# Designing a minibinder against 3-hydroxyacyl-CoA dehydrogenase

The target is a 3-hydroxyacyl-CoA dehydrogenase from Actinomycetes, possibly just one domain of it. The site lies mainly across a face of β-strands, with a helical patch alongside.

Target sequence: MPEHDVLRTDLPDPGPWAALLARAIVEVVTGARQAPQLRRWLLPDLYAALVGVHLSPCARGTTPIHVRTCAIDEKHTEVAVIVATATRTYALALRLEEYRGRWMTTALELA

Starting binder, 73 residues: MSKYFLSFDREKITKKDVLEKAKKNKAPVQIDKDVPNGDYEIIFFVSKNILNLYIIDGKTDYVVINREVRLKQ

Predicted complex (target, then binder):
Amino acid sequence: MPEHDVLRTDLPDPGPWAALLARAIVEVVTGARQAPQLRRWLLPDLYAALVGVHLSPCARGTTPIHVRTCAIDEKHTEVAVIVATATRTYALALRLEEYRGRWMTTALELA
Amino acid sequence: MSKYFLSFDREKITKKDVLEKAKKNKAPVQIDKDVPNGDYEIIFFVSKNILNLYIIDGKTDYVVINREVRLKQ
């Protein structure tokens, strides 16, 4: 049995992971975080689209306040995250798919 | 091909429409209410092997995000 089975145990719980990623995404689009910090966690087309989004600036107070996971299977989870900022609350939907032992975001919607 | 959506337009589907769809398909719904302070509700249910996930603006009852995902592999 190759060591691949051992490497798969490194995949983090998708809920807490999605909460941190959603916070980071909102920080990027509101100017509080540099976009390249997210490059490895988003498919290239999603990353490119994210770089072009500029919403109302917010210097602080970005916090994930609710996470709902809906597991499709062991390697695919759909997640809804609600992120609060000082100015408003954002809703995100994330599709997380396993890629080489980590979660890759393959779909993203922000409202 | 990768798929992505960044949505700033609200859909013209309401909470009532979502619940009617679930009822018509006899699908038990799960609802995360008060998320938080009435800002959003999250409604999800499975019907015909499809996960339906909706995020609803609590002030307008309009759906702001929806996902329909097939469960079979």

All structures and binding effects described here, however plausible, are computed predictions rather than measurements. Each variant is built on the incumbent, the best design so far, and compared with it. Substitutions always refer to the binder.

## The N-terminal loop and neighboring contacts

Problem: What follows from Tyr4→Arg + Val35→Ser + Asp39→Leu in the loops, plus Ile42→Met in strand 2?

Solution: The combination is predicted to be strongly deleterious. Tyr4 rests on the target's helical Leu46 and Ala49, whereas Arg4 finds no lasting partner. Ser35 keeps target His66 but loses Ile82, and Leu39 cannot make the aspartate's hydrogen bond to target Thr89. Met42 reaches more of the target's sheet, apparently without offsetting these losses.

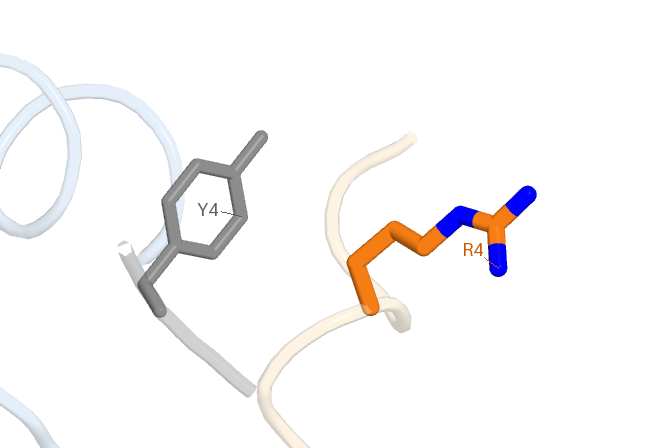
Tyr4→Arg, with no target residue near enough to draw; close-ups show old side chains in gray, new ones in orange and target residues in blue. Dashes in these pictures mark polar contacts in a single prediction; the text goes by what most predictions agree on, which may be fewer bonds.

Problem: How does the binder respond to Ser2→Met + Val35→Tyr, both in loops?

Solution: This pair is predicted to be strongly deleterious, and the binder cannot be placed reliably. In the incumbent, Ser2 has no stable contact, while Val35 lies against target His66 and Ile82. A tyrosine may be too bulky there, but without a dependable structure that remains a guess.

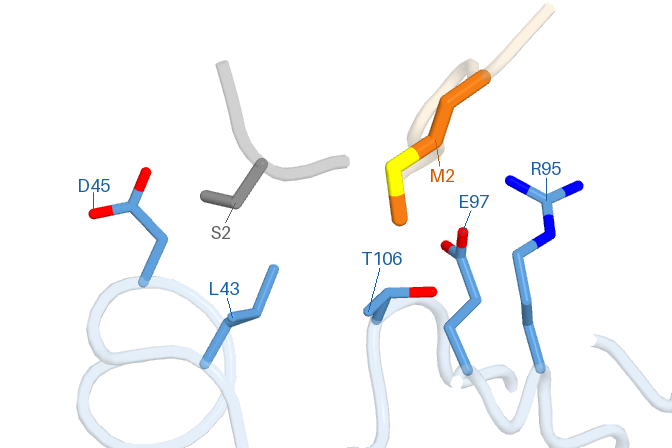
Ser2→Met overlaid on the incumbent's pose, with target Leu43, Asp45, Arg95, Glu97 and Thr106.

Problem: What is the effect of the loop substitutions Tyr4→Phe + Lys33→Thr?

Solution: They are predicted to be beneficial, and this variant becomes the incumbent. Phe4 gives up the tyrosine's packing on target Leu46 and Ala49 and only grazes Leu108, while binder Leu6 gains a hydrophobic contact with target Leu110. Position 33 has no steady partner before or after. The loop seems to resettle, though the contacts do not clearly explain the gain.

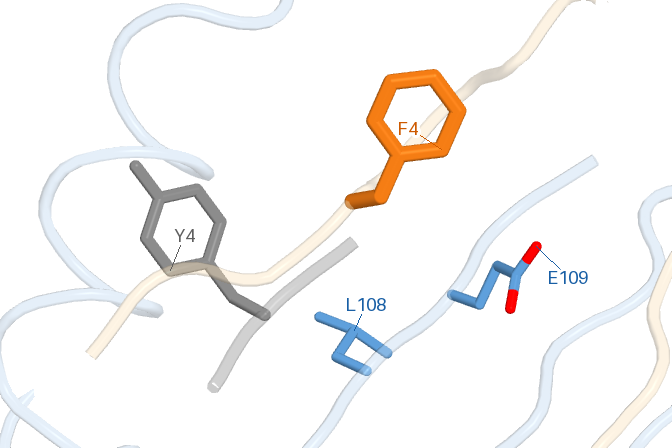
Tyr4→Phe, with target Leu108 and Glu109.

Problem: How does Leu6→Ile + Ile42→Val, in the N-terminal loop and strand 2, compare?

Solution: The predicted effect is deleterious. Ile6 keeps target Leu110 and adds Val53, Val42 retains target Arg68 and Ala80, and binder Lys72 gains a salt bridge to target Asp73. These contacts do not account for the decline.

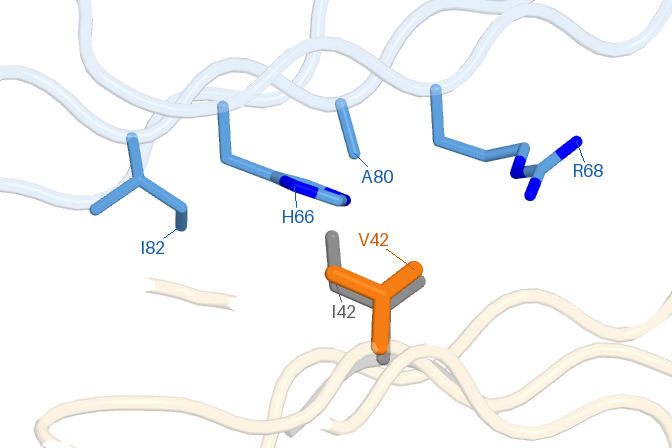
Ile42→Val, with target His66, Arg68, Ala80 and Ile82.

Problem: What happens with Phe4→Arg + Phe5→Trp + Val35→Leu + Asp39→Ser, all in loops?

Solution: Together they are predicted to be strongly deleterious, leaving no trustworthy bound structure. In the incumbent, Phe4 brushes target Leu108, Phe5 pairs its backbone with Leu110, Val35 touches His66 and Ile82, and Asp39 hydrogen-bonds to Thr89. Arginine again puts a charge near a hydrophobic patch, but any of the substitutions could be responsible.

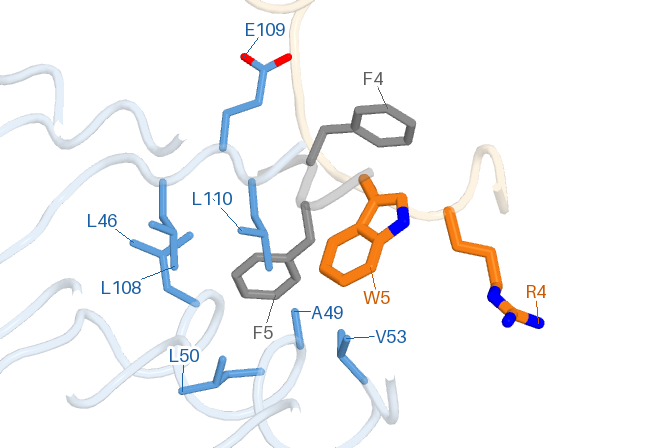
Phe4→Arg + Phe5→Trp overlaid on the incumbent's pose, with target Leu46, Ala49, Leu108 and Leu110.

Problem: What do Phe4→Tyr + Leu6→Ile in the loop and Phe44→Tyr + Leu53→Phe in strands 2 and 3 do?

Solution: This variant is predicted to be deleterious. Tyr4 packs against target Asp45, Leu46 and Ala49, and Ile6 again adds Val53. Tyr44 gains a hydrogen bond to target Arg68, while Phe53 reaches Val79 and Ala80 where leucine merely skimmed Cys70. More contact evidently need not mean a better design. Leu6→Ile recurs here with the same outcome, making it a suspect, though it is never tested alone.

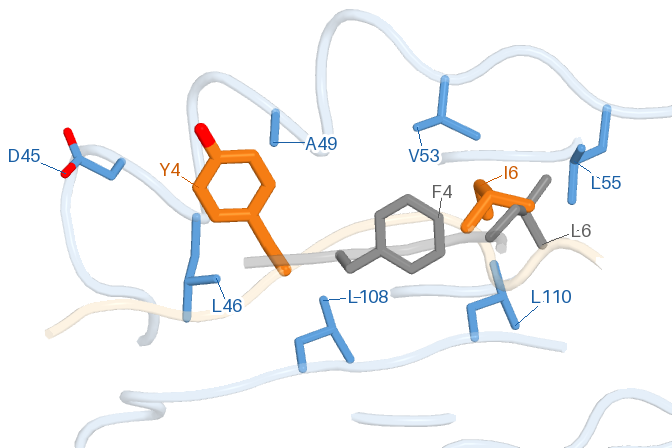
Phe4→Tyr + Leu6→Ile, with target Asp45, Leu46, Ala49, Val53 and Leu110.

## The binder's strands and the target's sheet

Problem: What comes of Asn37→Glu + Tyr40→Ile, in strand 2 and the loop before it?

Solution: A strongly deleterious effect is predicted. Tyr40 spreads across target Ile82, Thr89, Tyr90 and Ala91 and hydrogen-bonds to the Thr89 backbone. Ile40 keeps only Ile82, and neighboring binder Asp39 also loses Thr89. A new salt bridge between binder Arg10 and target Glu109 does not compensate. Since position 37 has no steady contact either way, the loss of the broad ring is the likelier cause.

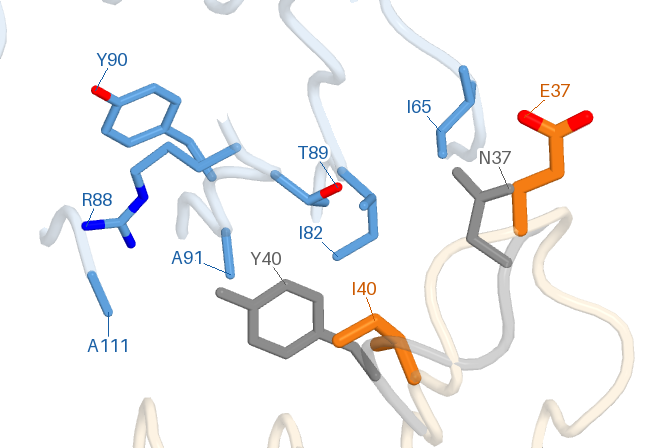
Asn37→Glu + Tyr40→Ile, with target Ile82, Thr89, Tyr90 and Ala91.

Problem: How does the design fare with Met1→Glu + Phe44→Ile + Leu51→Phe + Ile65→Pro, spanning the N-terminus and strands 2 to 4?

Solution: The set is predicted to be strongly deleterious, with no reliable placement on the target. Met1 has no steady partner in the incumbent, but Phe44 covers target Arg68 and Cys70, and Leu51 meets Cys70, Ile72 and Glu78. Binder Ile65 nestles among target Ala91, Leu92, Ala93, Glu109 and Ala111. Proline lacks a backbone NH and could disrupt strand 4, although its share of the effect is unknown.

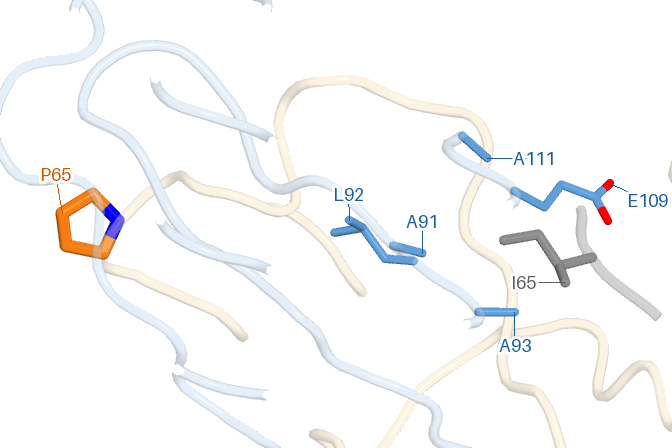
Ile65→Pro overlaid on the incumbent's pose, with target Ala91, Leu92, Ala93, Glu109 and Ala111.

Problem: What about Leu6→Val + Asp32→Glu + Asn37→Phe + Ile65→Gly, in the loops and strands 1 and 4?

Solution: These substitutions are predicted to be strongly deleterious, and the binding geometry is again uncertain. Glycine removes the side chain that covers the target's alanine-rich patch. Glutamate lengthens Asp32, which hydrogen-bonds to target His66 and forms a salt bridge with Arg68. Either might matter, as might shortening Leu6 beside target Leu110 or adding a ring at the previously unengaged position 37.

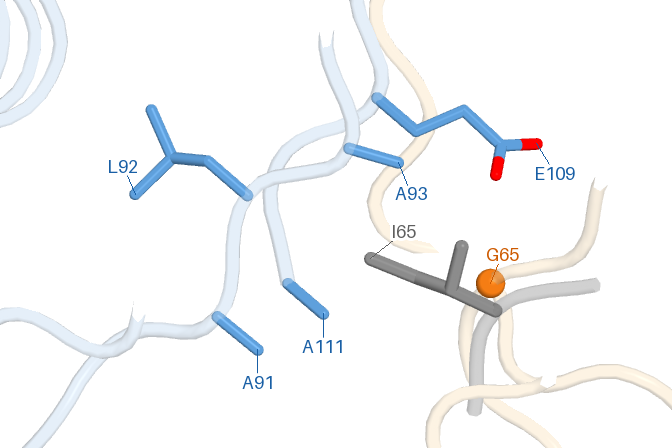
Ile65→Gly, with target Ala91, Leu92, Ala93, Glu109 and Ala111.

## Along the target's C-terminal strand

Problem: What results from the loop pair Phe5→Val + Val35→Ser?

Solution: The prediction is strongly deleterious. Val5 keeps the backbone hydrogen bond to target Leu110, adds one to Leu108 and touches Glu109. However, Ser35 loses target Ile82, and binder Asp39 and Tyr40 both lose their hydrogen bonds to target Thr89. Loosening around Thr89 may outweigh the extra backbone pairing.

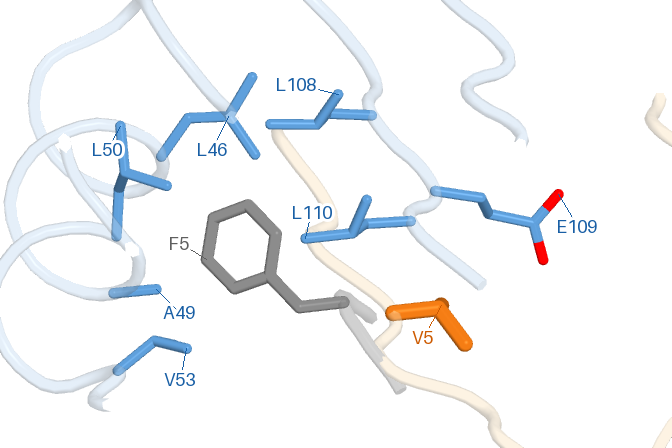
Phe5→Val, with target Leu108, Glu109 and Leu110 and nearby Leu46, Ala49, Leu50 and Val53.

Problem: What is expected of Phe5→Leu + Ile42→Phe + Ile65→Ser + Val69→Asp, in the N-terminal loop and strands 2 and 4?

Solution: This combination is predicted to be strongly deleterious. Leu5 shifts its backbone pairing from target Leu110 to Leu108, and Phe42 trades target Arg68 for Ile82. Ser65 replaces broad packing with a hydrogen bond to target Glu109. Asp69 abandons the valine's packing on target Ile72 and Glu78, forming a salt bridge with Arg95 but sitting near the like charge of Glu78. Polar bonds appear to be a poor exchange for strand 4's hydrophobic contacts.

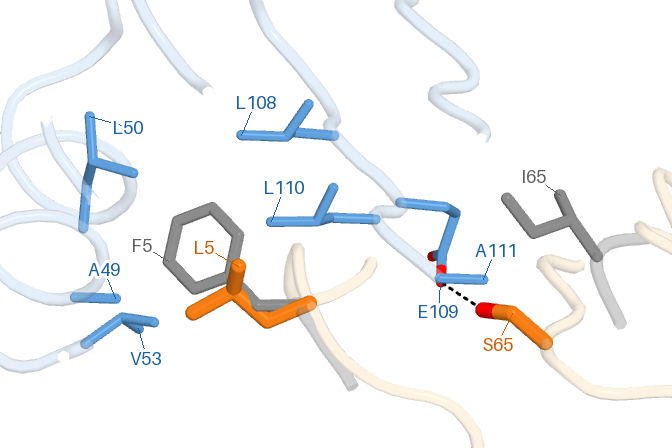
Phe5→Leu + Ile65→Ser, with target Leu108, Glu109, Leu110 and Ala111.

Problem: Where does Phe5→Leu + Tyr40→Thr + Ile42→Leu + Arg70→Phe, in the same loop and strands, lead?

Solution: It is predicted to be strongly deleterious. Leu5 pairs with the backbone of target Leu108 and Leu110, Leu42 adds His66, and Phe70 loses the arginine's faint contact with Ile72. Thr40, like isoleucine earlier, keeps only target Ile82, and binder Asp39 again lets go of Thr89. This supports the inference that position 40 needs a large ring.

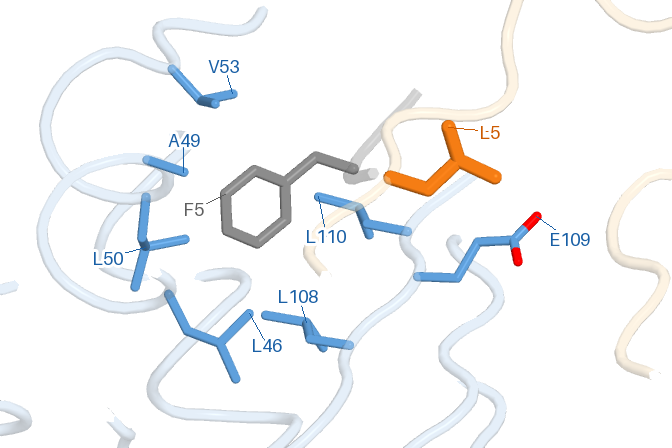
Phe5→Leu, with target Leu108, Glu109 and Leu110 and nearby Leu46, Ala49, Leu50 and Val53.

## Strand 2 and its surroundings

Problem: How do Met1→Gln + Lys3→Ser at the N-terminus and Phe44→Thr + Asn66→Ile in strands 2 and 4 perform?

Solution: They are predicted to be beneficial, and all are carried forward in the new incumbent. Thr44 gives up target Cys70 but hydrogen-bonds to Arg68, which also gains a hydrogen bond from binder Gln30 and packing from Asp32. Ser3 settles against target Leu46, which lysine only brushed. Gln1 and Ile66 lightly touch target Arg95 and Glu109, respectively. The polar network around Arg68 may help, but Tyr44 also bonded to it in a deleterious variant, so that bond alone is no guarantee.

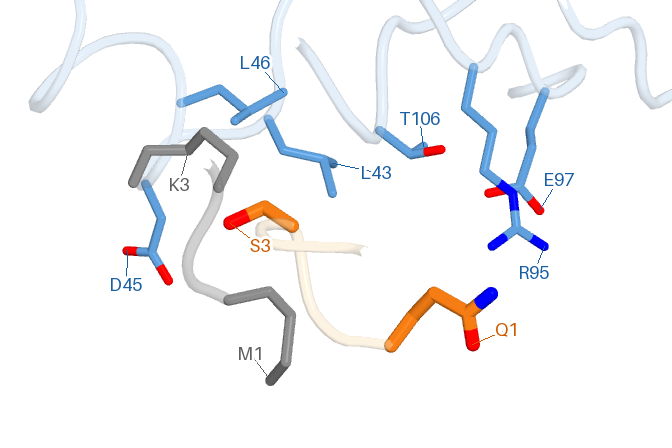
Met1→Gln + Lys3→Ser, with target Leu43, Asp45, Leu46, Arg95, Glu97 and Thr106.

Problem: What does Ile31→Glu + Tyr40→Phe, in strands 1 and 2, do?

Solution: The pair is predicted to be neutral, so the incumbent stays. Position 31 has no steady contact in either form. Phe40 loses the hydrogen bond to the target's Thr89 backbone but keeps the packing on Ile82, Thr89, Tyr90 and Ala91. Set beside the isoleucine and threonine variants, this suggests that the ring matters more than its hydroxyl.

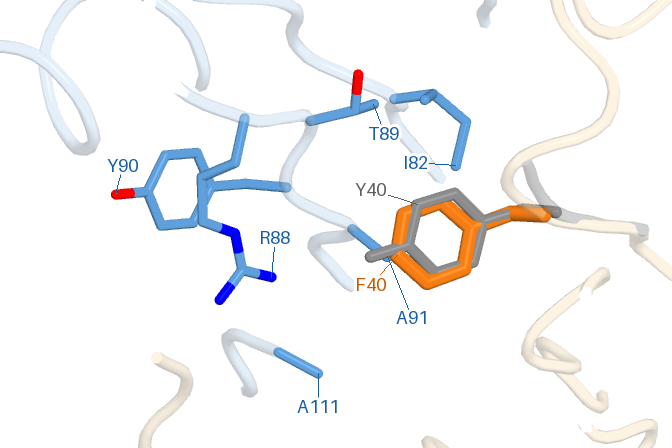
Tyr40→Phe, with target Ile82, Thr89, Tyr90 and Ala91.

## The loops at the rim

Problem: How does the N-terminal loop take Ser2→Pro + Ser3→Ile?

Solution: A neutral effect is predicted, and the incumbent is retained. Position 2 swaps a glancing contact with target Thr106 for one with Leu46, while position 3 moves from Leu46 to Leu108. This end of the chain seems able to rearrange at little cost.

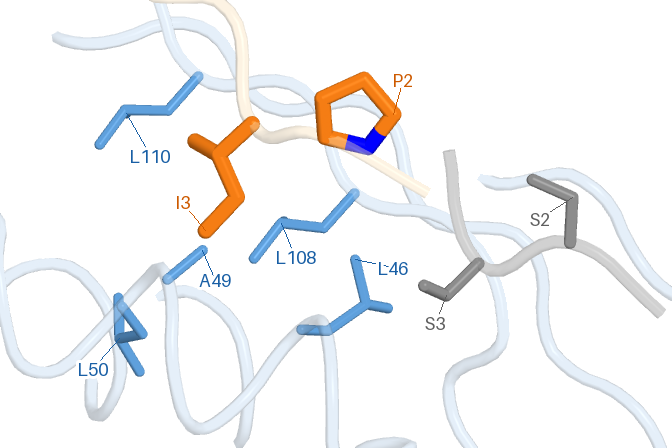
Ser2→Pro + Ser3→Ile, with target Leu46, Ala49, Leu50, Leu108 and Leu110.

Problem: What is the outcome of the loop substitutions Phe4→Ile + Pro36→Leu?

Solution: They are predicted to be neutral and are not kept. Ile4 packs against target Leu46, Ala49, Leu50 and Leu108, where phenylalanine made only light contact. Leu36 preserves the contact with target Ile65. Binder Ile42 gains target Ile82, while Val35 loses both it and His66, so gains and losses may cancel.

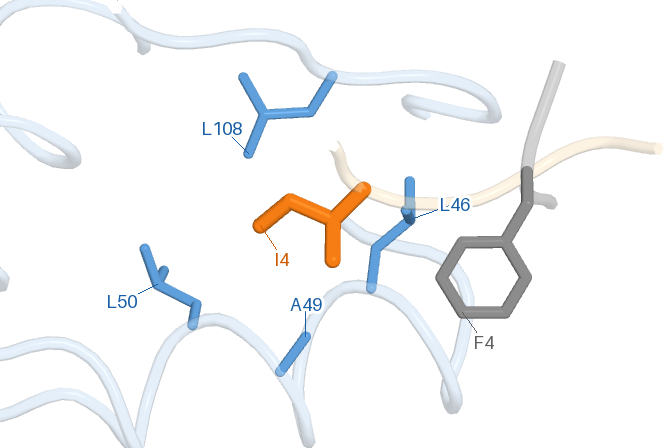
Phe4→Ile, with target Leu46, Ala49, Leu50 and Leu108.

## The interface as a whole

The best design carries Tyr4→Phe + Lys33→Thr together with Met1→Gln + Lys3→Ser + Phe44→Thr + Asn66→Ile. It is predicted to improve on the start, and its interface is modelled with confidence.

Final sequence: QSSFFLSFDREKITKKDVLEKAKKNKAPVQIDTDVPNGDYEIITFVSKNILNLYIIDGKTDYVVIIREVRLKQ

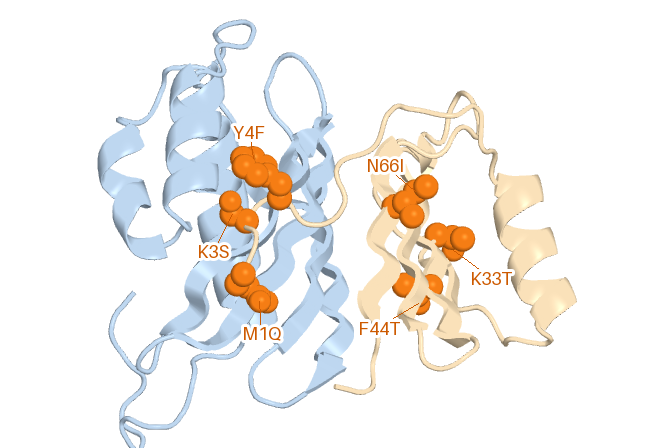
The whole final complex, with the target in pale blue, the binder in pale orange and side chains that differ from the start as orange spheres.

The predictions favor a binder that covers the target's sheet with hydrophobic side chains. The clearest preference is an aromatic ring at binder position 40, tyrosine or phenylalanine, over target Ile82 and Thr89 to Ala91. Binder Ile65 and Ile55 cover the target's alanine-rich patch, while Leu51, Val69 and Leu71 gather around target Ile72.

Polar partners sit at specific places in the best model. Binder Gln30, Asp32 and Thr44 surround target Arg68, Asp39 bonds to target Thr89, and Arg67 pairs with target Glu78. The N-terminal loop is more permissive, accepting phenylalanine or isoleucine at position 4.

The predictions disfavor variants with smaller, nonaromatic residues at binder position 40, proline, glycine or serine at 65, arginine at 4, or aspartate at 69. Every variant that replaces Phe5, Leu6, Val35 or Ile42 also fares worse. Because substitutions always come in combination, these are patterns rather than isolated effects, and they favor preserving the central packing over adding contacts at the rim.